A binder for this site on the branched-chain amino acid ABC transporter from Neisseria zoodegmatis faces a mixed chemical problem. The largely helical surface sets leucine, isoleucine and alanine beside acidic side chains, and covering the oily groups risks stripping water from the charged ones.

Target sequence: MLNSEQYQTALQQIEALISHLRQHQSTDCALAEKEDALLIRLADWKTDLKPGNHKAIAEIGRYYQQLILSGGQA

Starting nanobody: DVQLQESGGGSVQAGGSLTLSCTASGLISNLINMGWYRQAPGKERELIATILRGGGTLYKDSVQGRFIITRDNTGDNTKSTVTLQMNRLKPEDTAVYYCNTLDRYTFRHTWGQGTRVTVSS

Here is the predicted structure of the unmutated complex.
Amino acid sequence: MLNSEQYQTALQQIEALISHLRQHQSTDCALAEKEDALLIRLADWKTDLKPGNHKAIAEIGRYYQQLILSGGQA
Amino acid sequence: DVQLQESGGGSVQAGGSLTLSCTASGLISNLINMGWYRQAPGKERELIATILRGGGTLYKDSVQGRFIITRDNTGDNTKSTVTLQMNRLKPEDTAVYYCNTLDRYTFRHTWGQGTRVTVSS
């Protein structure tokens, strides 16, 4: 049985991260570049994430914690 | 909107080199990257190399050190050209290569028509 709750949570987190990053751009050049790289990864995950991609699901959750829940602190 | 024009590609023997080129025109100020994905028959499309608007580059591990992406910073502000130098090509590099960009605000990809690369042993 696939763990659909963790997968569905990750899909929601992807959309939240995309929305956050589309509307914000850090003034620090190095951080802005990392944000752009993450947007590319999020775009690919939005298309390709599967329920069995447990490492990606966990990574998405860590970005969500860092950028959404902790107010963008690195 | 963004228009992509691809060139390059073709057939080479293993160990050879090829160069791909992609020129973006139109509303290019919103693009966060330009680069290439590739797709071999029966495989998922995968990101190979991209250059970010800040100049940083990202490479798939299997092409790191063999492929070099560069951006032409000369010319007018209405066009942006990137070049992928593919060295020490292997049969597993055989695929259709697609130029790709991502718009930061619309979150929309633009895809080139695809350029076939064939590497024979």
């Amino acid at each position: 049985m696939l763990n659909s709750e963790q997968y569905q949570t990750a899909l929601q987190q992807i959309e939240a991260l995309i929305s956050h990053l589309r509307q914000h751009q850090s003034t620090d050049c190095a951080l802005a570049e990392k944000e752009d790289a993450l947007l590319i990864r999020l775009a690919d995950w939005k298309t390709d994430l599967k329920p069995g991609n447990h490492k990606a699901i966990a990574e998405i959750g860590r970005y969500y914690q860092q950028l959404i829940l902790s107010g963008g602190q690195a | 909107d963004v228009q992509l024009q691809e060139s390059g590609g073709g057939s080479v023997q293993a160990g050879g080199s090829l160069t791909l080129s992609c020129t973006a025109s139109g509303l290019i100020s919103n693009l966060i990257n330009m680069g290439w994905y590739r797709q071999a028959p029966g495989k998922e499309r995968e990101l190979i190399a991209t250059i970010l608007r800040g100049g940083g580059t990202l490479y798939k591990d299997s092409v790191q050190g063999r492929f070099i992406i560069t951006r032409d910073n000369t010319g007018d502000n209405t066009k942006s050209t990137v070049t992928l130098q593919m060295n020490r090509l292997k049969p597993e590099d055989t695929a259709v290569y697609y130029c790709n960009t991502l718009d930061r605000y619309t979150f929309r990809h633009t895809w080139g028509q695809g350029t076939r690369v064939t590497v024979s042993s």

All structures and outcomes here are computed predictions, not laboratory measurements. Numbering is sequential along each chain, without an antibody scheme, and every mutation is in the binder.

In CDR3, R104 forms a salt bridge with target D36, hydrogen-bonds to the backbone of L21 and H24, and touches Q25 and L39. If R to V at position 104 were made, would binding suffer?

Prediction: No, binding would improve, and the mutation is kept. Valine trades those contacts for a backbone hydrogen bond to target R22, while binder L58 gains contact with target A37. Perhaps confining a flexible, charged arginine costs more than its contacts repay.

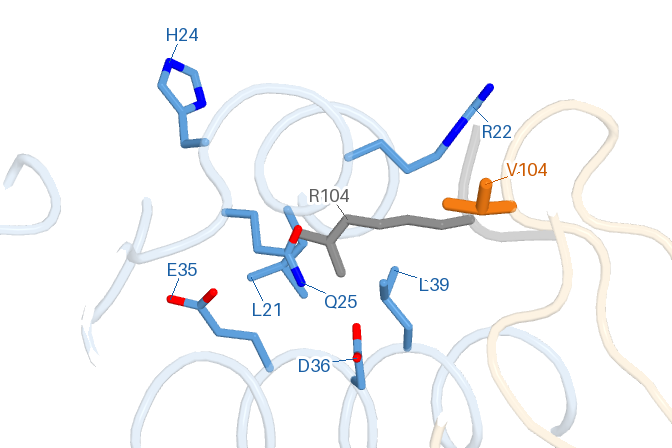
R to V at position 104, with the old side chain gray, the new one orange, and target residues including R22 and D36 blue. Here and below, any dashes link polar atoms that lie close in one sampled model; the text goes by what most predictions agree on, which may be fewer bonds.

Binder H109, in CDR3, hydrogen-bonds to target D44. Verdict on H to F at position 109?

Prediction: Neutral, so histidine stays. Phenylalanine rests against target A43 and D44, and binder R45 loses its salt bridge to target D48. Added packing may offset the lost polar contacts.

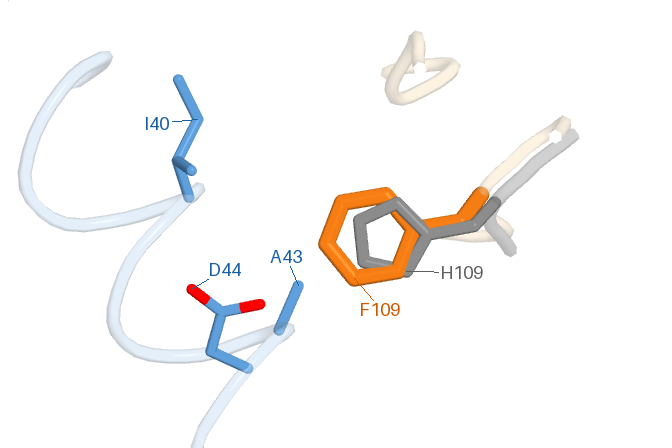
H to F at position 109, with target I40, A43 and D44.

Binder N33 (CDR1) touches target I40, and binder L58 (CDR2) touches target A37. Is a candidate with N to D at position 33 and L to I at position 58 predicted to bind more strongly?

Prediction: No, it appears comparable and is set aside. Both contacts persist, plausibly because each replacement is similar in size to the original.

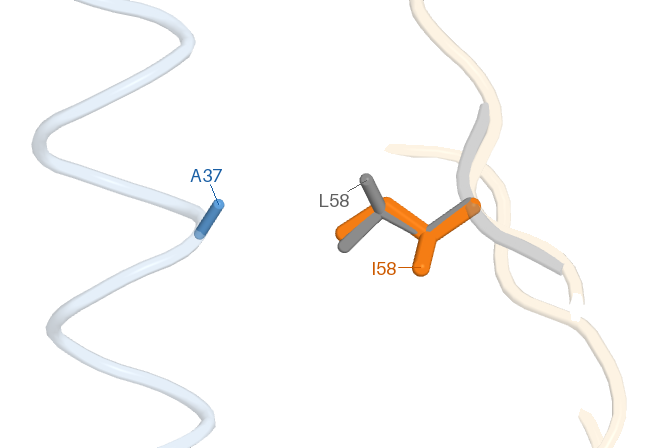
L to I at position 58, with target A37.

Binder N33 meets target I40, while L52 in CDR2 lies against target E33 and D36. How do N to Y at position 33 and L to V at position 52 together affect the bound state?

Prediction: It is greatly destabilised, and the pair is dropped. No reliable binding arrangement emerges. Tyrosine may crowd the interface or valine may fall short, but their effects cannot be separated.

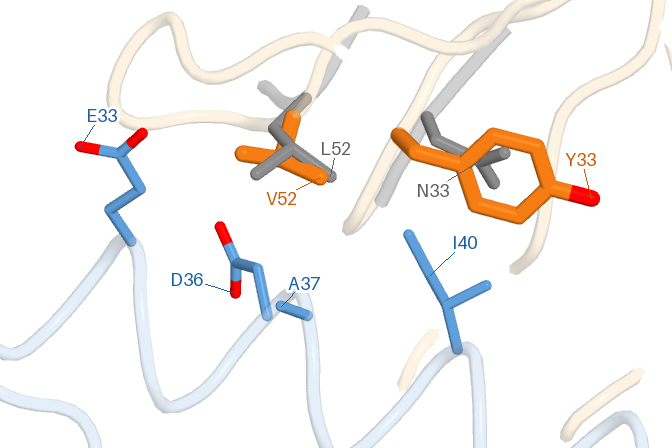
N to Y at position 33 and L to V at position 52, with target E33, D36 and I40.

The backbone of G55 in CDR2 hydrogen-bonds to target E33, and L102 in CDR3 covers target I40 and A43. Would binding suffer with G to N at position 55 and L to S at position 102?

Prediction: Yes, severely, and neither is kept. The binder cannot be placed with confidence. Serine probably covers the nonpolar patch poorly, though losing glycine could also matter.

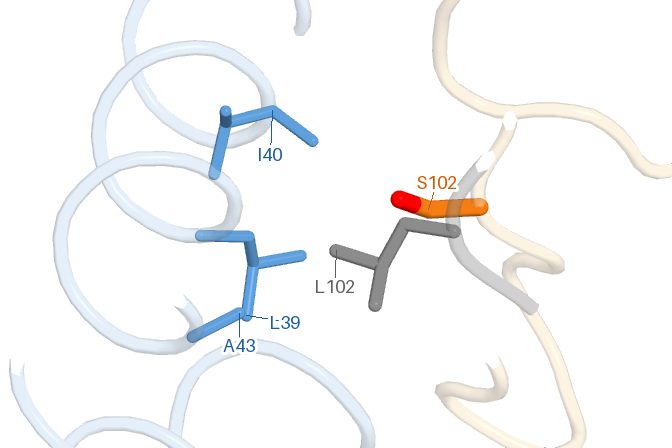
L to S at position 102, with target L39, I40 and A43.

Binder G55 bonds to target E33, and F107 in CDR3 sits against target I18, L39 and A43. Verdict on G to K at position 55 with F to L at position 107?

Prediction: Detrimental, so both are discarded. Lysine only grazes target E33, leucine keeps target I18 and L39 but misses A43, and binder V104 loses its bond to target R22. Either mutation could be responsible.

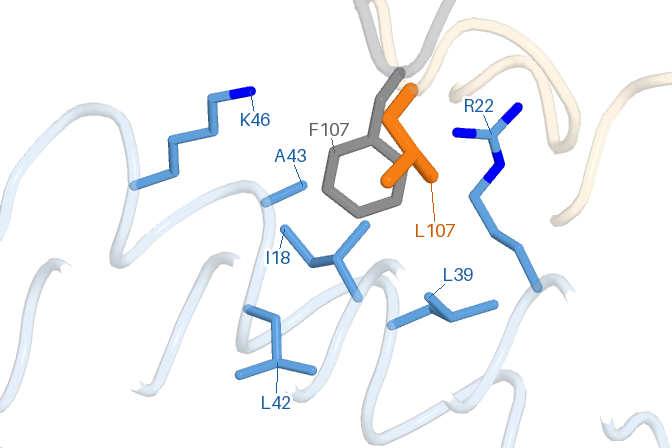
F to L at position 107, with target I18, L39 and A43.

Binder L102 contacts target I40 and A43. Is L to W at position 102 expected to strengthen binding?

Prediction: No, binding appears far weaker, and leucine stays. Tryptophan touches the same residues, and binder L52 gains target A37, so the contacts do not explain the drop. The ring may be too bulky.

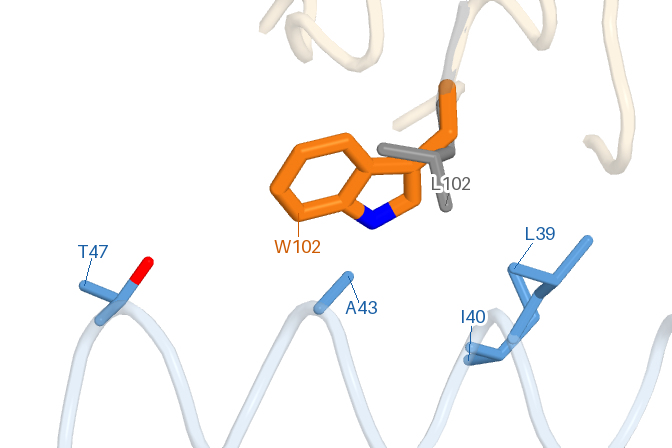
L to W at position 102, with target L39, I40 and A43.

Binder V104 hydrogen-bonds through its backbone to target R22. How would you characterise the impact of V to A at position 104?

Prediction: The bound state is about as stable, and valine is retained. The bond survives, as suits a main-chain interaction, although binder E44 loses its salt bridge to target K50. Valine's extra methyl groups seem to add little.

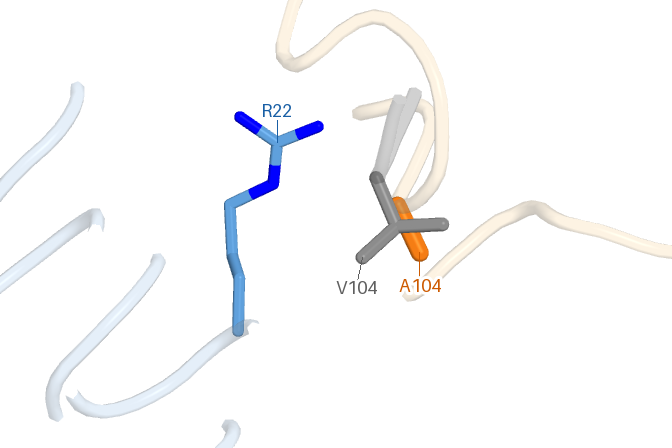
V to A at position 104, with target R22.

In CDR2, G54 scarcely reaches target E33. If G to L at position 54 were made, would binding suffer?

Prediction: No, it would hold steady, and glycine remains. Leucine leans on target E33, while the bridge from binder E44 to target K50 disappears. A hydrocarbon probably gains little beside a carboxylate.

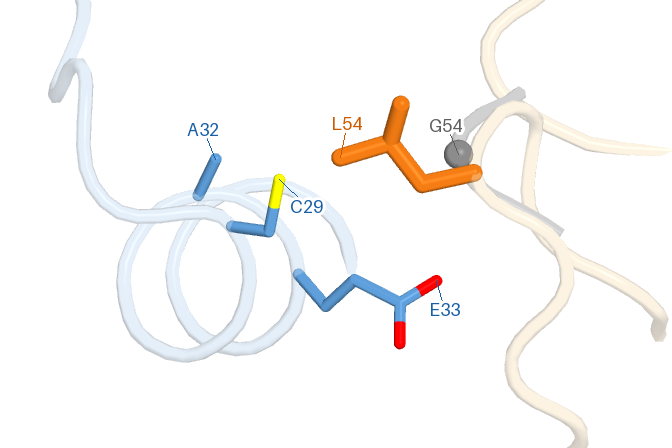
G to L at position 54, with target C29, A32 and E33.

Binder H109 still hydrogen-bonds to target D44. Verdict on H to Q at position 109?

Prediction: Beneficial, making this the best design so far. Glutamine keeps that bond and also touches target A43. Binder L102 gains target L39, though binder E44 loses target K50. The flexible amide may combine packing and hydrogen bonding in a way neither histidine nor phenylalanine does.

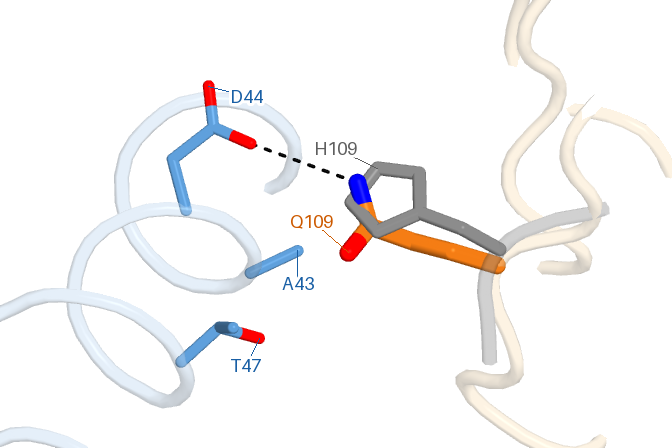
H to Q at position 109, with target A43, D44 and T47.

Binder L102 now spans target L39, I40 and A43. Is the candidate with L to V at position 102 predicted to bind more strongly?

Prediction: No, it appears weaker and is dropped. Valine reaches only target I40 and, among other shifts, binder Q109 loses its bond to target D44. Valine seems too short for this patch.

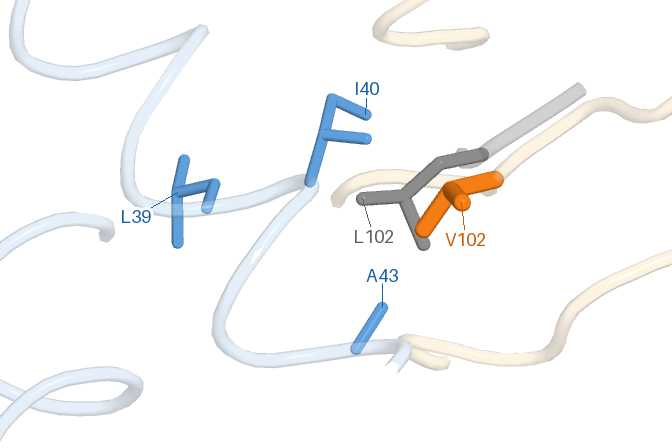
L to V at position 102, with target L39, I40 and A43.

Binder L58 rests on target A37. What does L to N at position 58 do to the bound state?

Prediction: It is destabilised, so leucine stays. Asparagine hardly meets target A37, and its polar amide is probably a poor partner for a methyl group.

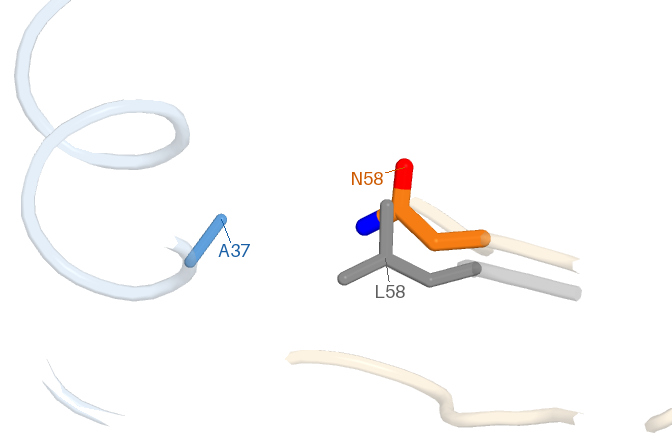
L to N at position 58, with target A37.

In CDR2, R53 forms a salt bridge with target D36 and a hydrogen bond with Q25, while binder G55 now only brushes target E33. Would binding suffer with R to Y at position 53 and G to T at position 55?

Prediction: Yes, greatly, and the pair is discarded. No dependable model of the complex results, so this candidate alone cannot show which mutation matters.

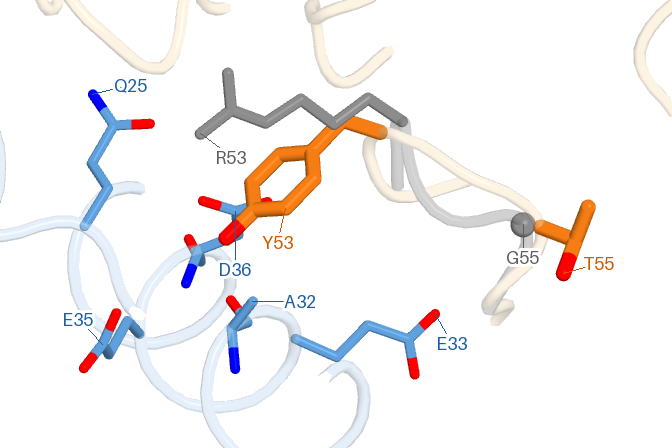
R to Y at position 53 and G to T at position 55, overlaid on the earlier design's pose, with target Q25, E33 and D36.

Binder R53 again starts out engaging target Q25 and D36. Verdict on R to Y at position 53 alone?

Prediction: Strongly detrimental, so arginine stays. The binder's placement is again uncertain, and this mutation suffices for a large loss. The likely reason is that neutral tyrosine cannot replace the charge pairing with target D36.

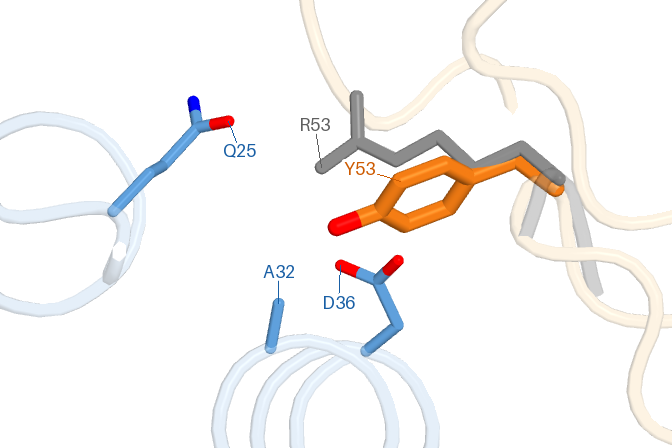
R to Y at position 53, overlaid on the earlier design's pose, with target Q25, A32 and D36.

Binder L58 touches target A37, and the backbone of binder V104 bonds to target R22. Are L to G at position 58 and V to L at position 104 together expected to strengthen binding?

Prediction: No, it appears far weaker, and neither is kept. The binder docks differently, retaining the backbone bond while its G58 skims target T27 and C29. Losing the leucine at 58 may permit the shift, but neither mutation is tested alone.

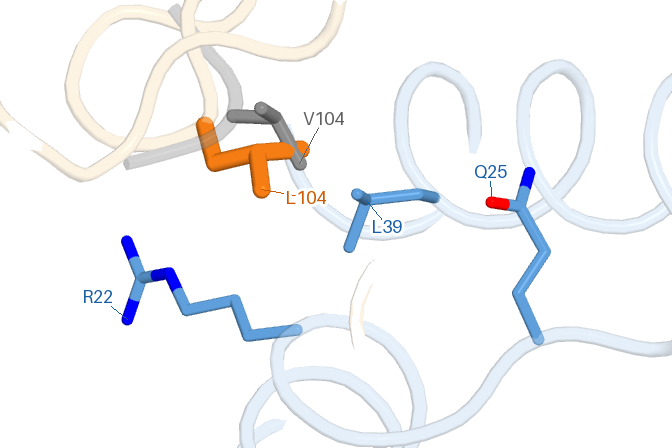
V to L at position 104, with target R22, Q25 and L39.

Binder G54 makes only glancing contact with target E33, and binder V104 has its backbone bond to target R22. How would you characterise the impact of G to S at position 54 with V to F at position 104?

Prediction: The bound state is stabilised, and both are kept. Serine touches and hydrogen-bonds to target E33. Phenylalanine keeps the backbone bond and lies against target R22, Q25 and L39. These gains apparently outweigh the loss of binder R53's bond to target Q25, binder G56's bond to target E33 and binder F107's contact with target R22. Neither mutation can be credited alone.

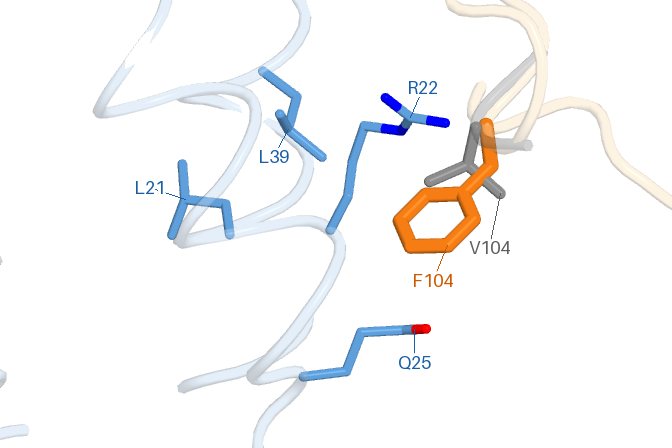
V to F at position 104, with target R22, Q25 and L39.

The best design overall carries G to S at position 54, R to F at position 104 and H to Q at position 109. It is predicted to bind far better than the start, with a confidently modelled interface.

Final sequence: DVQLQESGGGSVQAGGSLTLSCTASGLISNLINMGWYRQAPGKERELIATILRSGGTLYKDSVQGRFIITRDNTGDNTKSTVTLQMNRLKPEDTAVYYCNTLDFYTFRQTWGQGTRVTVSS

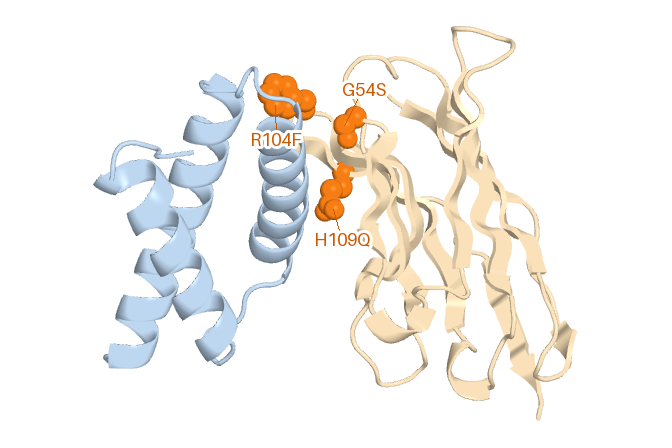
The final complex, with the target pale blue, the binder pale orange and side chains that differ from the start as orange spheres.

The predictions favor a fitted nonpolar centre with polar partners for the surrounding acids. Binder I32, L102 and F107 cover target I18, L39, I40 and A43, with leucine preferred at 102 over both valine and tryptophan. An aliphatic residue at binder position 58 suits target A37. At 104, valine or alanine is favored over arginine, and phenylalanine does best when accompanied by serine at 54.

Among the target's acids, D36 pairs with binder R53, D44 with binder Y37 and Q109, E33 with binder S54, and D48 with binder R45. The predictions argue against trading R53 for tyrosine, resizing L102 or putting a polar amide at 58. They also suggest caution in replacing binder G55, although its mutations appear only alongside others.